User: The target is the cytochrome subunit of sulfide dehydrogenase from Alphaproteobacteria: MIFKLFTISYFFLLANSYANNLALPCAGCHGPSGNSPGDTIPSINNLEKEYFINAFQEYKSGKRSNYLMRIIANGYSDEEIKILADFYDEKK

The starting minibinder is: SEESELNDIAIKKNKKIIENLIEALEELENEADDDDDDAKAIKKEIKKAKKDAKKMLKKMDKNGGASLKTLAKRFKKIMKALRKALKDVEKQ

Structure prediction before any mutation:
Amino acid sequence: MIFKLFTISYFFLLANSYANNLALPCAGCHGPSGNSPGDTIPSINNLEKEYFINAFQEYKSGKRSNYLMRIIANGYSDEEIKILADFYDEKK
Amino acid sequence: SEESELNDIAIKKNKKIIENLIEALEELENEADDDDDDAKAIKKEIKKAKKDAKKMLKKMDKNGGASLKTLAKRFKKIMKALRKALKDVEKQ
């Protein structure tokens, strides 16, 4: 149990730093915690994780239309999208 | 050194996204009407945003040149310019 706690804490610190850096482009529009300051740009820290992932992938495929979000979404792999979904879920 | 390696991966991702944003700015510049005075003002703003984005890429290549705080501020500025340019093109 103590070894598992040290291992989890170590990986948690690494994941938080990486996820925060990965999310820098999102923060430019959606706010630092994903809580958007305006009406035209939605908050993303209040979405269900599966909805977040699906919407992001629909931007990549073009099924969901938005010029800027397509550009952002095309920059991320499916694995990175999952990391971002977890990151913003923690900010609810 | 795992933290340094993850941060390098995140920086590479951020550079790729900035490159994609530069391409978007070029596309919006080409879509703006050359004969419209409002479009000329937007093209000037687009050119400034492209110059700032290219400067950011160059600073990200330099050791110790850009902090994560600085990157976030520059993403915010680039995204603001893109939203303004996109709004103007959509009015056409």
């Amino acid at each position: 149990m103590i070894f598992k706690l040290f291992t989890i804490s170590y990986f948690f610190l690494l994941a938080n730093s990486y996820a925060n850096n990965l999310a820098l482009p999102c923060a430019g529009c959606h706010g630092p915690s994903g809580n958007s300051p305006g009406d035209t740009i939605p908050s993303i820290n209040n979405l269900e994780k599966e909805y977040f992932i699906n919407a992001f992938q629909e931007y990549k495929s073009g099924k969901r239309s938005n010029y800027l979000m397509r550009i952002i979404a095309n920059g991320y792999s499916d694995e990175e999208i999952k990391i971002l979904a977890d990151f913003y879920d923690e900010k609810k | 050194s795992e933290e340094s390696e993850l941060n390098d991966i995140a920086i590479k991702k951020n550079k790729k996204i900035i490159e994609n944003l530069i391409e978007a700015l070029e596309e919006l510049e080409n879509e703006a009407d050359d004969d419209d005075d409002d479009a000329k003002a937007i093209k000037k703003e687009i050119k400034k945003a492209k110059k700032d984005a290219k400067k950011m890429l160059k600073k990200m290549d330099k050791n110790g040149g850009a902090s994560l705080k600085t990157l976030a501020k520059r993403f915010k500025k680039i995204m603001k310019a893109l939203r303004k340019a996109l709004k103007d093109v959509e009015k056409q």

Where do they meet?

Expert: Binder helices 1 and 3 cover a largely nonpolar target surface, including Leu14, Tyr18, Leu24, Pro25, Tyr67 and Leu68. Every structure and outcome here is predicted, and none is measured. Mutations are always in the binder, and the residues they touch are the target's. Each variant is compared with the parent, the best design so far.

User: What does asparagine 14 to alanine do?

Expert: Asn14 only grazes Asn21, Leu24 and Pro25. Computed binding goes down. Alanine makes no lasting contact, and binder Lys13 loses target Leu22, so the asparagine may help seat helix 1.

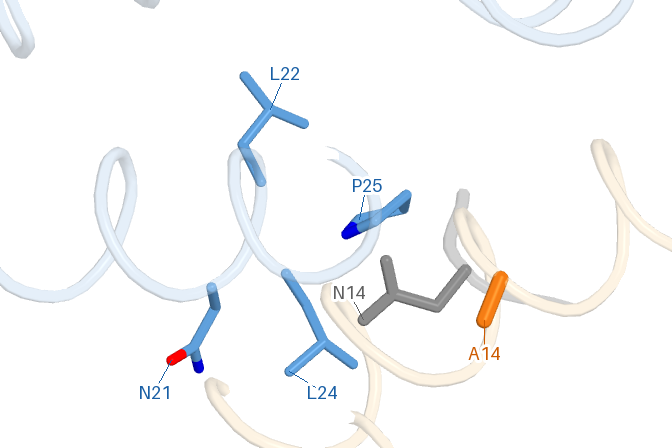
Asparagine 14 (gray) to alanine (orange), with target Asn21, Leu24 and Pro25 (blue). Only one of the repeated predictions is pictured each time, with dashes for its possible hydrogen bonds; a bond that most other predictions lack is treated as absent in the text.

User: And glutamate 2 to leucine with alanine 10 to isoleucine?

Expert: Glu2 lies against Leu14, and Ala10 against Tyr18 and Asn21. Computed binding stays about level. Leu2 adds Phe11 and Ile10 adds Leu22, but contacts lost elsewhere may offset these.

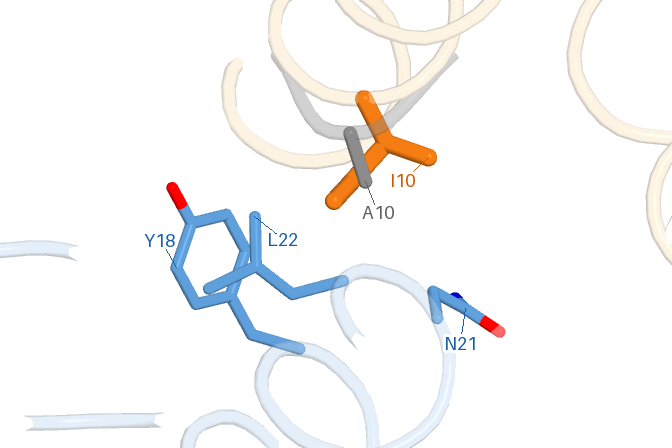
Alanine 10 to isoleucine, with target Tyr18, Asn21 and Leu22.

User: Leucine 6 to alanine, alanine 10 to isoleucine, alanine 24 to serine and leucine 68 to methionine?

Expert: Leu6 touches Leu14 and Tyr18, Ala10 touches Tyr18 and Asn21, Ala24 meets Tyr67 and Ile71, and binder Leu68 meets Asn21. Computed binding goes down sharply, with no reliable placement of the binder. Lost nonpolar packing at 6 or 24 could contribute.

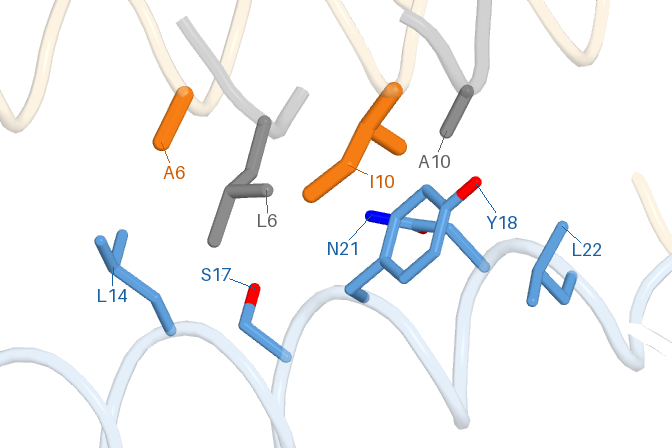
Leucine 6 to alanine and alanine 10 to isoleucine, with target Leu14, Tyr18 and Asn21.

User: What about alanine 72 to leucine?

Expert: Ala72, on helix 3, hardly reaches Leu24. Computed binding goes up, making this variant the parent. Leucine rests on Ala27, probably filling space that the methyl group leaves open.

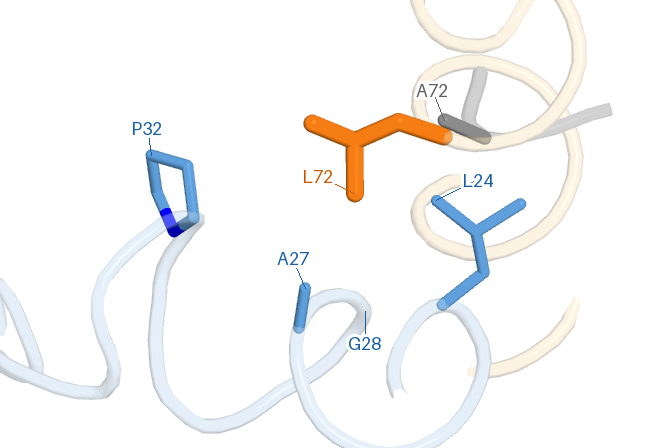
Alanine 72 to leucine, with target Leu24, Ala27 and Pro32.

User: Asparagine 20 to aspartate, leucine 21 to glutamate, alanine 24 to valine and phenylalanine 75 to proline?

Expert: The first three sit by Ile71, while Phe75 covers Leu24 and Pro25. Computed binding goes far down, and the pose is uncertain. Proline likely disrupts helix 3, and the new acids may suit the nonpolar patch poorly.

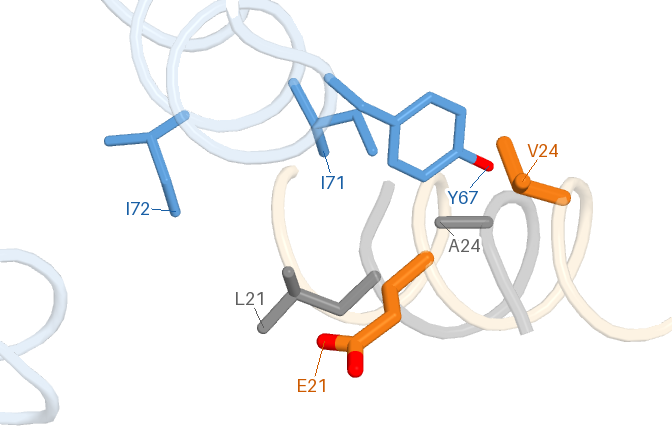
Alanine 24 to valine and leucine 21 to glutamate, laid onto the parent's pose, with target Tyr67, Ile71 and Ile72.

User: How about leucine 68 to tyrosine with leucine 82 to alanine?

Expert: Binder Leu68 touches Asn21 and Leu24, and Leu82 touches the target's Leu68. With this pair computed binding goes up, and both mutations are kept. Tyr68 spans Asn20 and Leu24, Ala82 retains its partner, and binder Leu72 and Met79 gain Leu24 and Pro25, respectively. A ring bearing a hydroxyl plausibly suits this partly polar spot, though either mutation could be responsible.

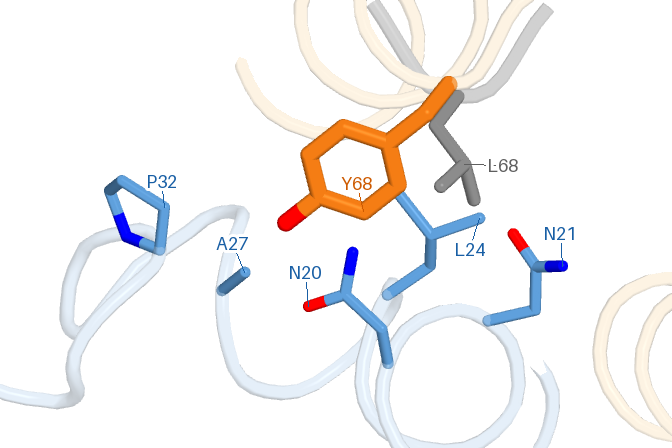
Leucine 68 to tyrosine, with target Asn20, Asn21 and Leu24.

User: Isoleucine 17 to leucine and alanine 24 to leucine?

Expert: Ile17 sits on Pro25 and Tyr76, and Ala24 on Ile71. Computed binding goes down steeply. Leu17 trades Tyr76 for Ile72, the leucine at 24 adds Tyr67, and binder Met79 loses Pro25. The new shapes may shift how the helices sit.

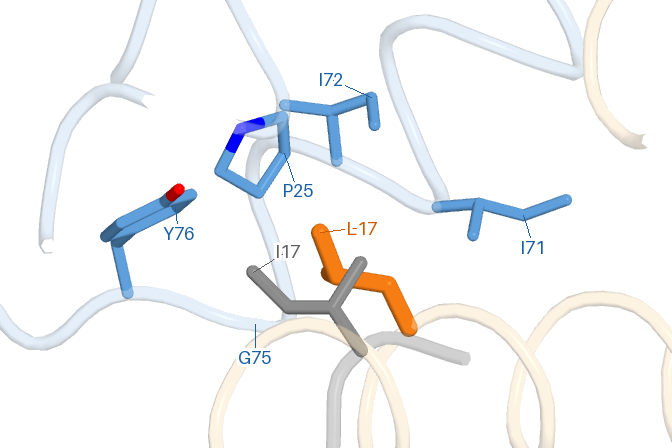
Isoleucine 17 to leucine, with target Pro25, Ile72 and Tyr76.

User: Isoleucine 9 to leucine and methionine 79 to lysine?

Expert: Ile9 brushes Tyr18, while Met79 nestles among Pro25, Gly28, Cys29 and Ile72. Here computed binding goes far down, leaving no dependable pose. Burying a charge in that nonpolar pocket is a likely cause.

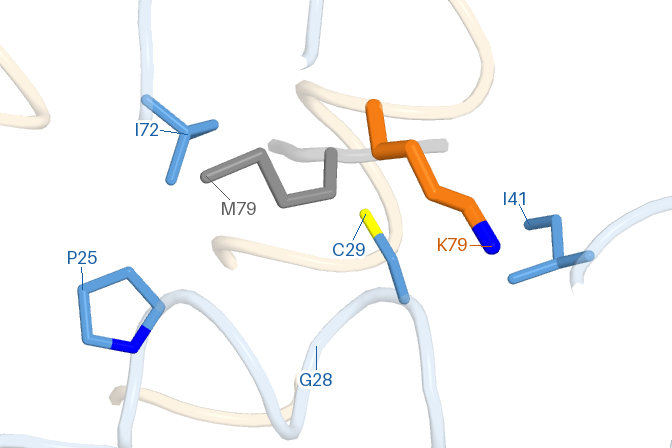
Methionine 79 to lysine, with target Pro25, Cys29 and Ile72.

User: What does alanine 24 to isoleucine do alone?

Expert: Ala24 rests on Ile71. Computed binding goes down. Isoleucine also reaches Tyr67, but binder Ala82 and Val89 lose target Leu68 and Tyr67, suggesting that bulk here props the neighboring helix away.

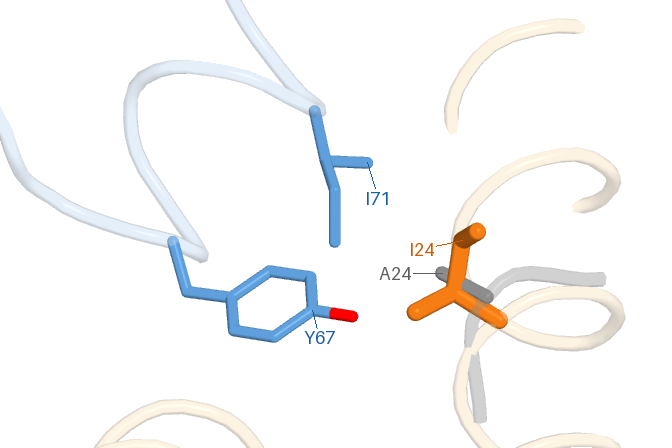
Alanine 24 to isoleucine, with target Tyr67 and Ile71.

User: Lysine 13 to methionine, leucine 71 to phenylalanine, phenylalanine 75 to isoleucine and valine 89 to serine?

Expert: Lys13 forms a salt bridge with Glu80 and a hydrogen bond to the Gly75 backbone. Leu71 and Phe75 share Leu24, and Val89 touches Tyr67. Computed binding goes down heavily, and no clear pose emerges. Losing lysine's polar links while reshaping the packing may be too disruptive.

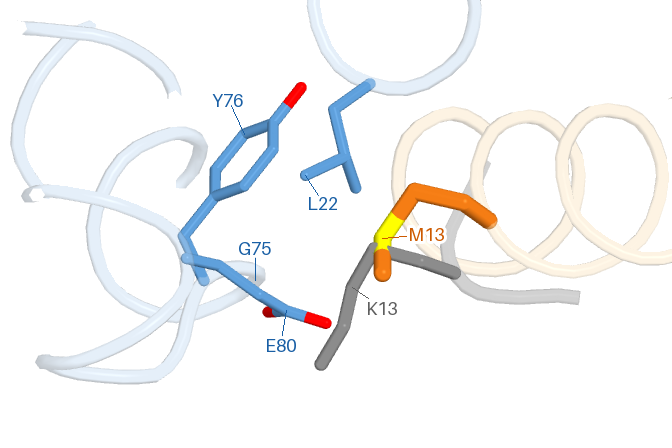
Lysine 13 to methionine, with target Gly75, Tyr76 and Glu80.

User: Isoleucine 17 to valine, leucine 28 to methionine, phenylalanine 75 to threonine and leucine 86 to valine?

Expert: Ile17 meets Pro25 and Tyr76, Phe75 covers Leu24 and Pro25, and both leucines touch Tyr67. Together these send computed binding down. Thr75 touches only Gly28, while the others keep their partners, so the missing ring is a plausible cause.

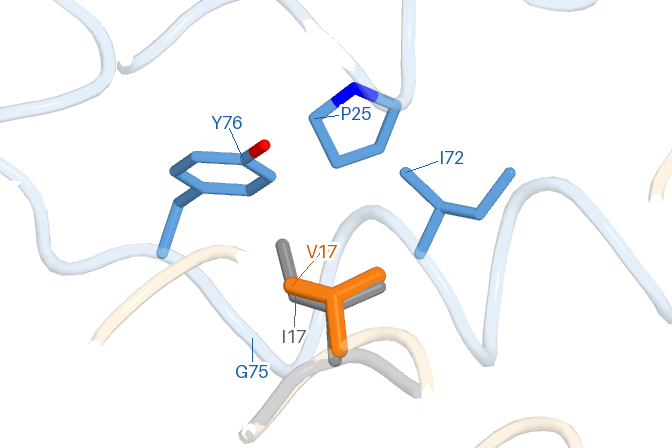
Isoleucine 17 to valine, with target Pro25, Ile72 and Tyr76.

User: Glutamate 5 to alanine with asparagine 20 to leucine?

Expert: Glu5 has no stable partner, and binder Asn20 skims Ile71 and Gly75. Computed binding is essentially unchanged. Ala5 stays free and Leu20 still only skims the surface, which may be why.

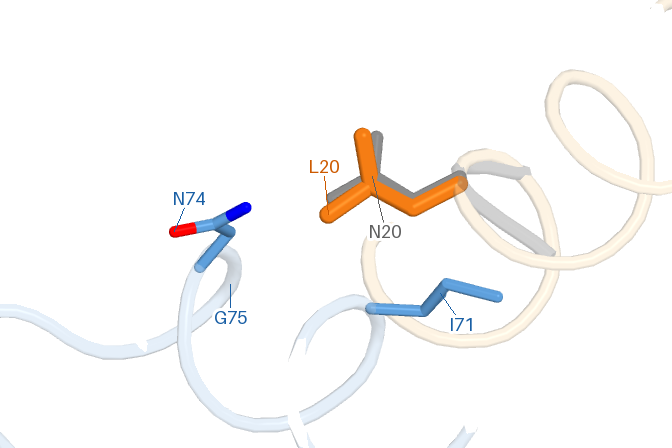
Asparagine 20 to leucine, with target Ile71, Asn74 and Gly75.

User: Glutamate 3 to phenylalanine with lysine 13 to leucine?

Expert: Glu3 touches Leu14, and Lys13 lies along Leu22 and Tyr76 while bonding to Gly75 and Glu80. Computed binding goes down. Phe3 adds Tyr10, Leu13 and Ser17, while the leucine keeps lysine's packing without its polar bonds. That loss probably outweighs the added surface.

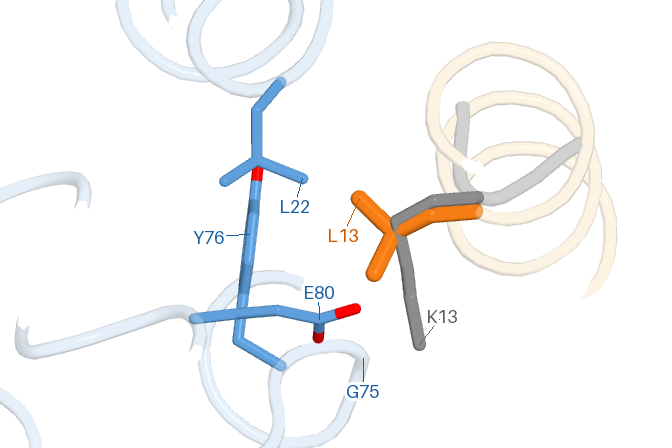
Lysine 13 to leucine, with target Leu22, Tyr76 and Glu80.

User: Asparagine 7 to aspartate, leucine 28 to isoleucine, phenylalanine 75 to leucine and alanine 82 to leucine?

Expert: Asn7 hydrogen bonds to Ser17 and Asn21. Leu28 meets Tyr67, Phe75 meets Leu24 and Pro25, and Ala82 meets target Leu68. Computed binding goes down by a wide margin. All four keep their partners, although binder Leu72, Met79 and Val89 lose some packing. The contacts don't readily explain so large a drop.

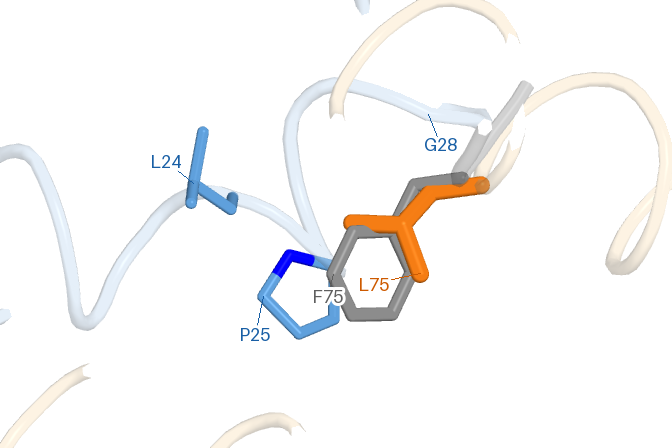
Phenylalanine 75 to leucine, with target Leu24, Pro25 and Gly28.

User: Tyrosine 68 to histidine, phenylalanine 75 to histidine, alanine 82 to aspartate and glutamate 90 to threonine?

Expert: Both rings lie on Leu24, Ala82 touches target Leu68, and Glu90 hydrogen bonds to the Tyr67 backbone. Computed binding goes far down, without a trustworthy pose. More polar side chains probably match these target leucines badly.

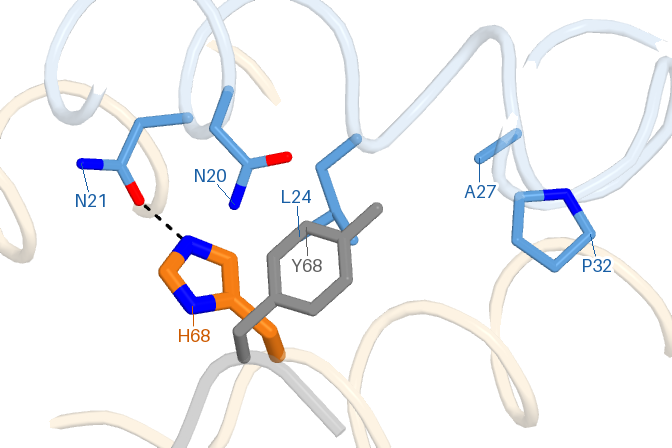
Tyrosine 68 to histidine, with target Asn20, Asn21 and Leu24.

User: Asparagine 7 to lysine, glutamate 27 to lysine, leucine 28 to threonine and aspartate 37 to proline?

Expert: Asn7 bonds to Ser17 and Asn21, Leu28 touches Tyr67, and neither Glu27 nor the loop residue Asp37 has a lasting partner. Computed binding goes up, and all four join the parent. Lys7 and Thr28 merely graze the target, and Lys27 and Pro37 stay free, so the contacts don't explain the gain.

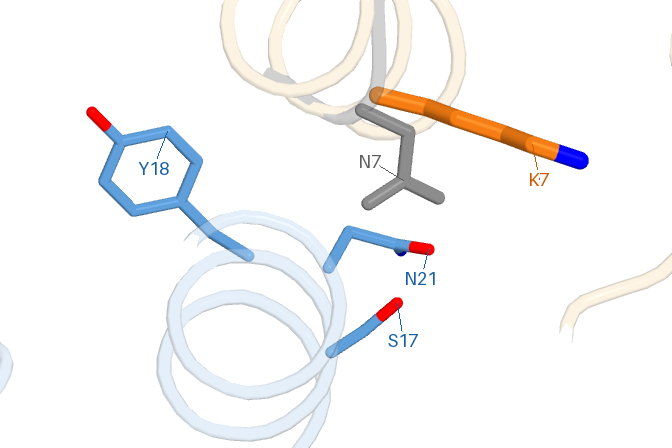
Asparagine 7 to lysine, with target Ser17, Tyr18 and Asn21.

User: Isoleucine 9 to tryptophan with methionine 79 to histidine?

Expert: Ile9 rests on Tyr18, and Met79 sits among Pro25, Gly28, Cys29 and Ile72. Computed binding goes down sharply, and the binder's position is unclear. A rigid, polar histidine may fit that pocket poorly, though tryptophan's bulk could also matter.

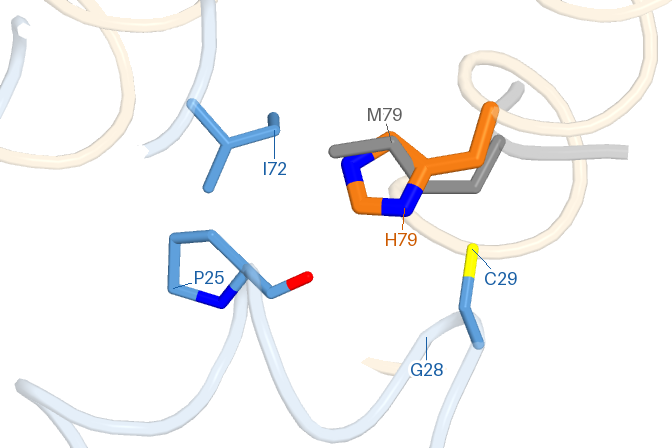
Methionine 79 to histidine, with target Pro25, Cys29 and Ile72.

User: Which design comes out best?

Expert: It carries alanine 72 to leucine, leucine 68 to tyrosine, leucine 82 to alanine, asparagine 7 to lysine, glutamate 27 to lysine, leucine 28 to threonine and aspartate 37 to proline. Its computed binding is far above the start's, with a confidently predicted interface: SEESELKDIAIKKNKKIIENLIEALEKTENEADDDDPDAKAIKKEIKKAKKDAKKMLKKMDKNGGASYKTLLKRFKKIMKAARKALKDVEKQ

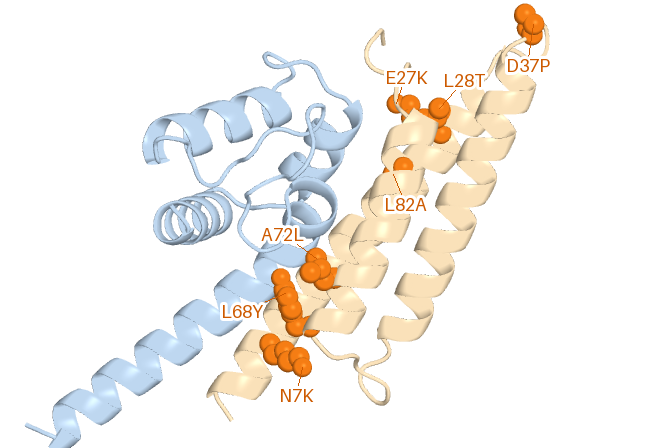
The final complex, with the target pale blue, the binder pale orange and mutated side chains as orange spheres.

User: So what does this target want from a binder?

Expert: The predictions favor a nonpolar helix 3 face over target Leu24 through Pro32: leucine at binder position 72, phenylalanine at 75, methionine at 79 and perhaps tyrosine at 68. On helix 1, they favor Lys13 reaching target Gly75 and Glu80, Asn14 bonding to the target's Asn21 backbone, Ile17 against target Pro25 and Tyr76, and a small Ala24 beside target Tyr67 and Ile71. Only positions 14, 24 and 72 are tested alone, so the others are less certain.

The predictions argue against polar or charged residues at 75 and 79, proline within helix 3, extra bulk at 24, and trading Lys13's polar bonds for more nonpolar contact.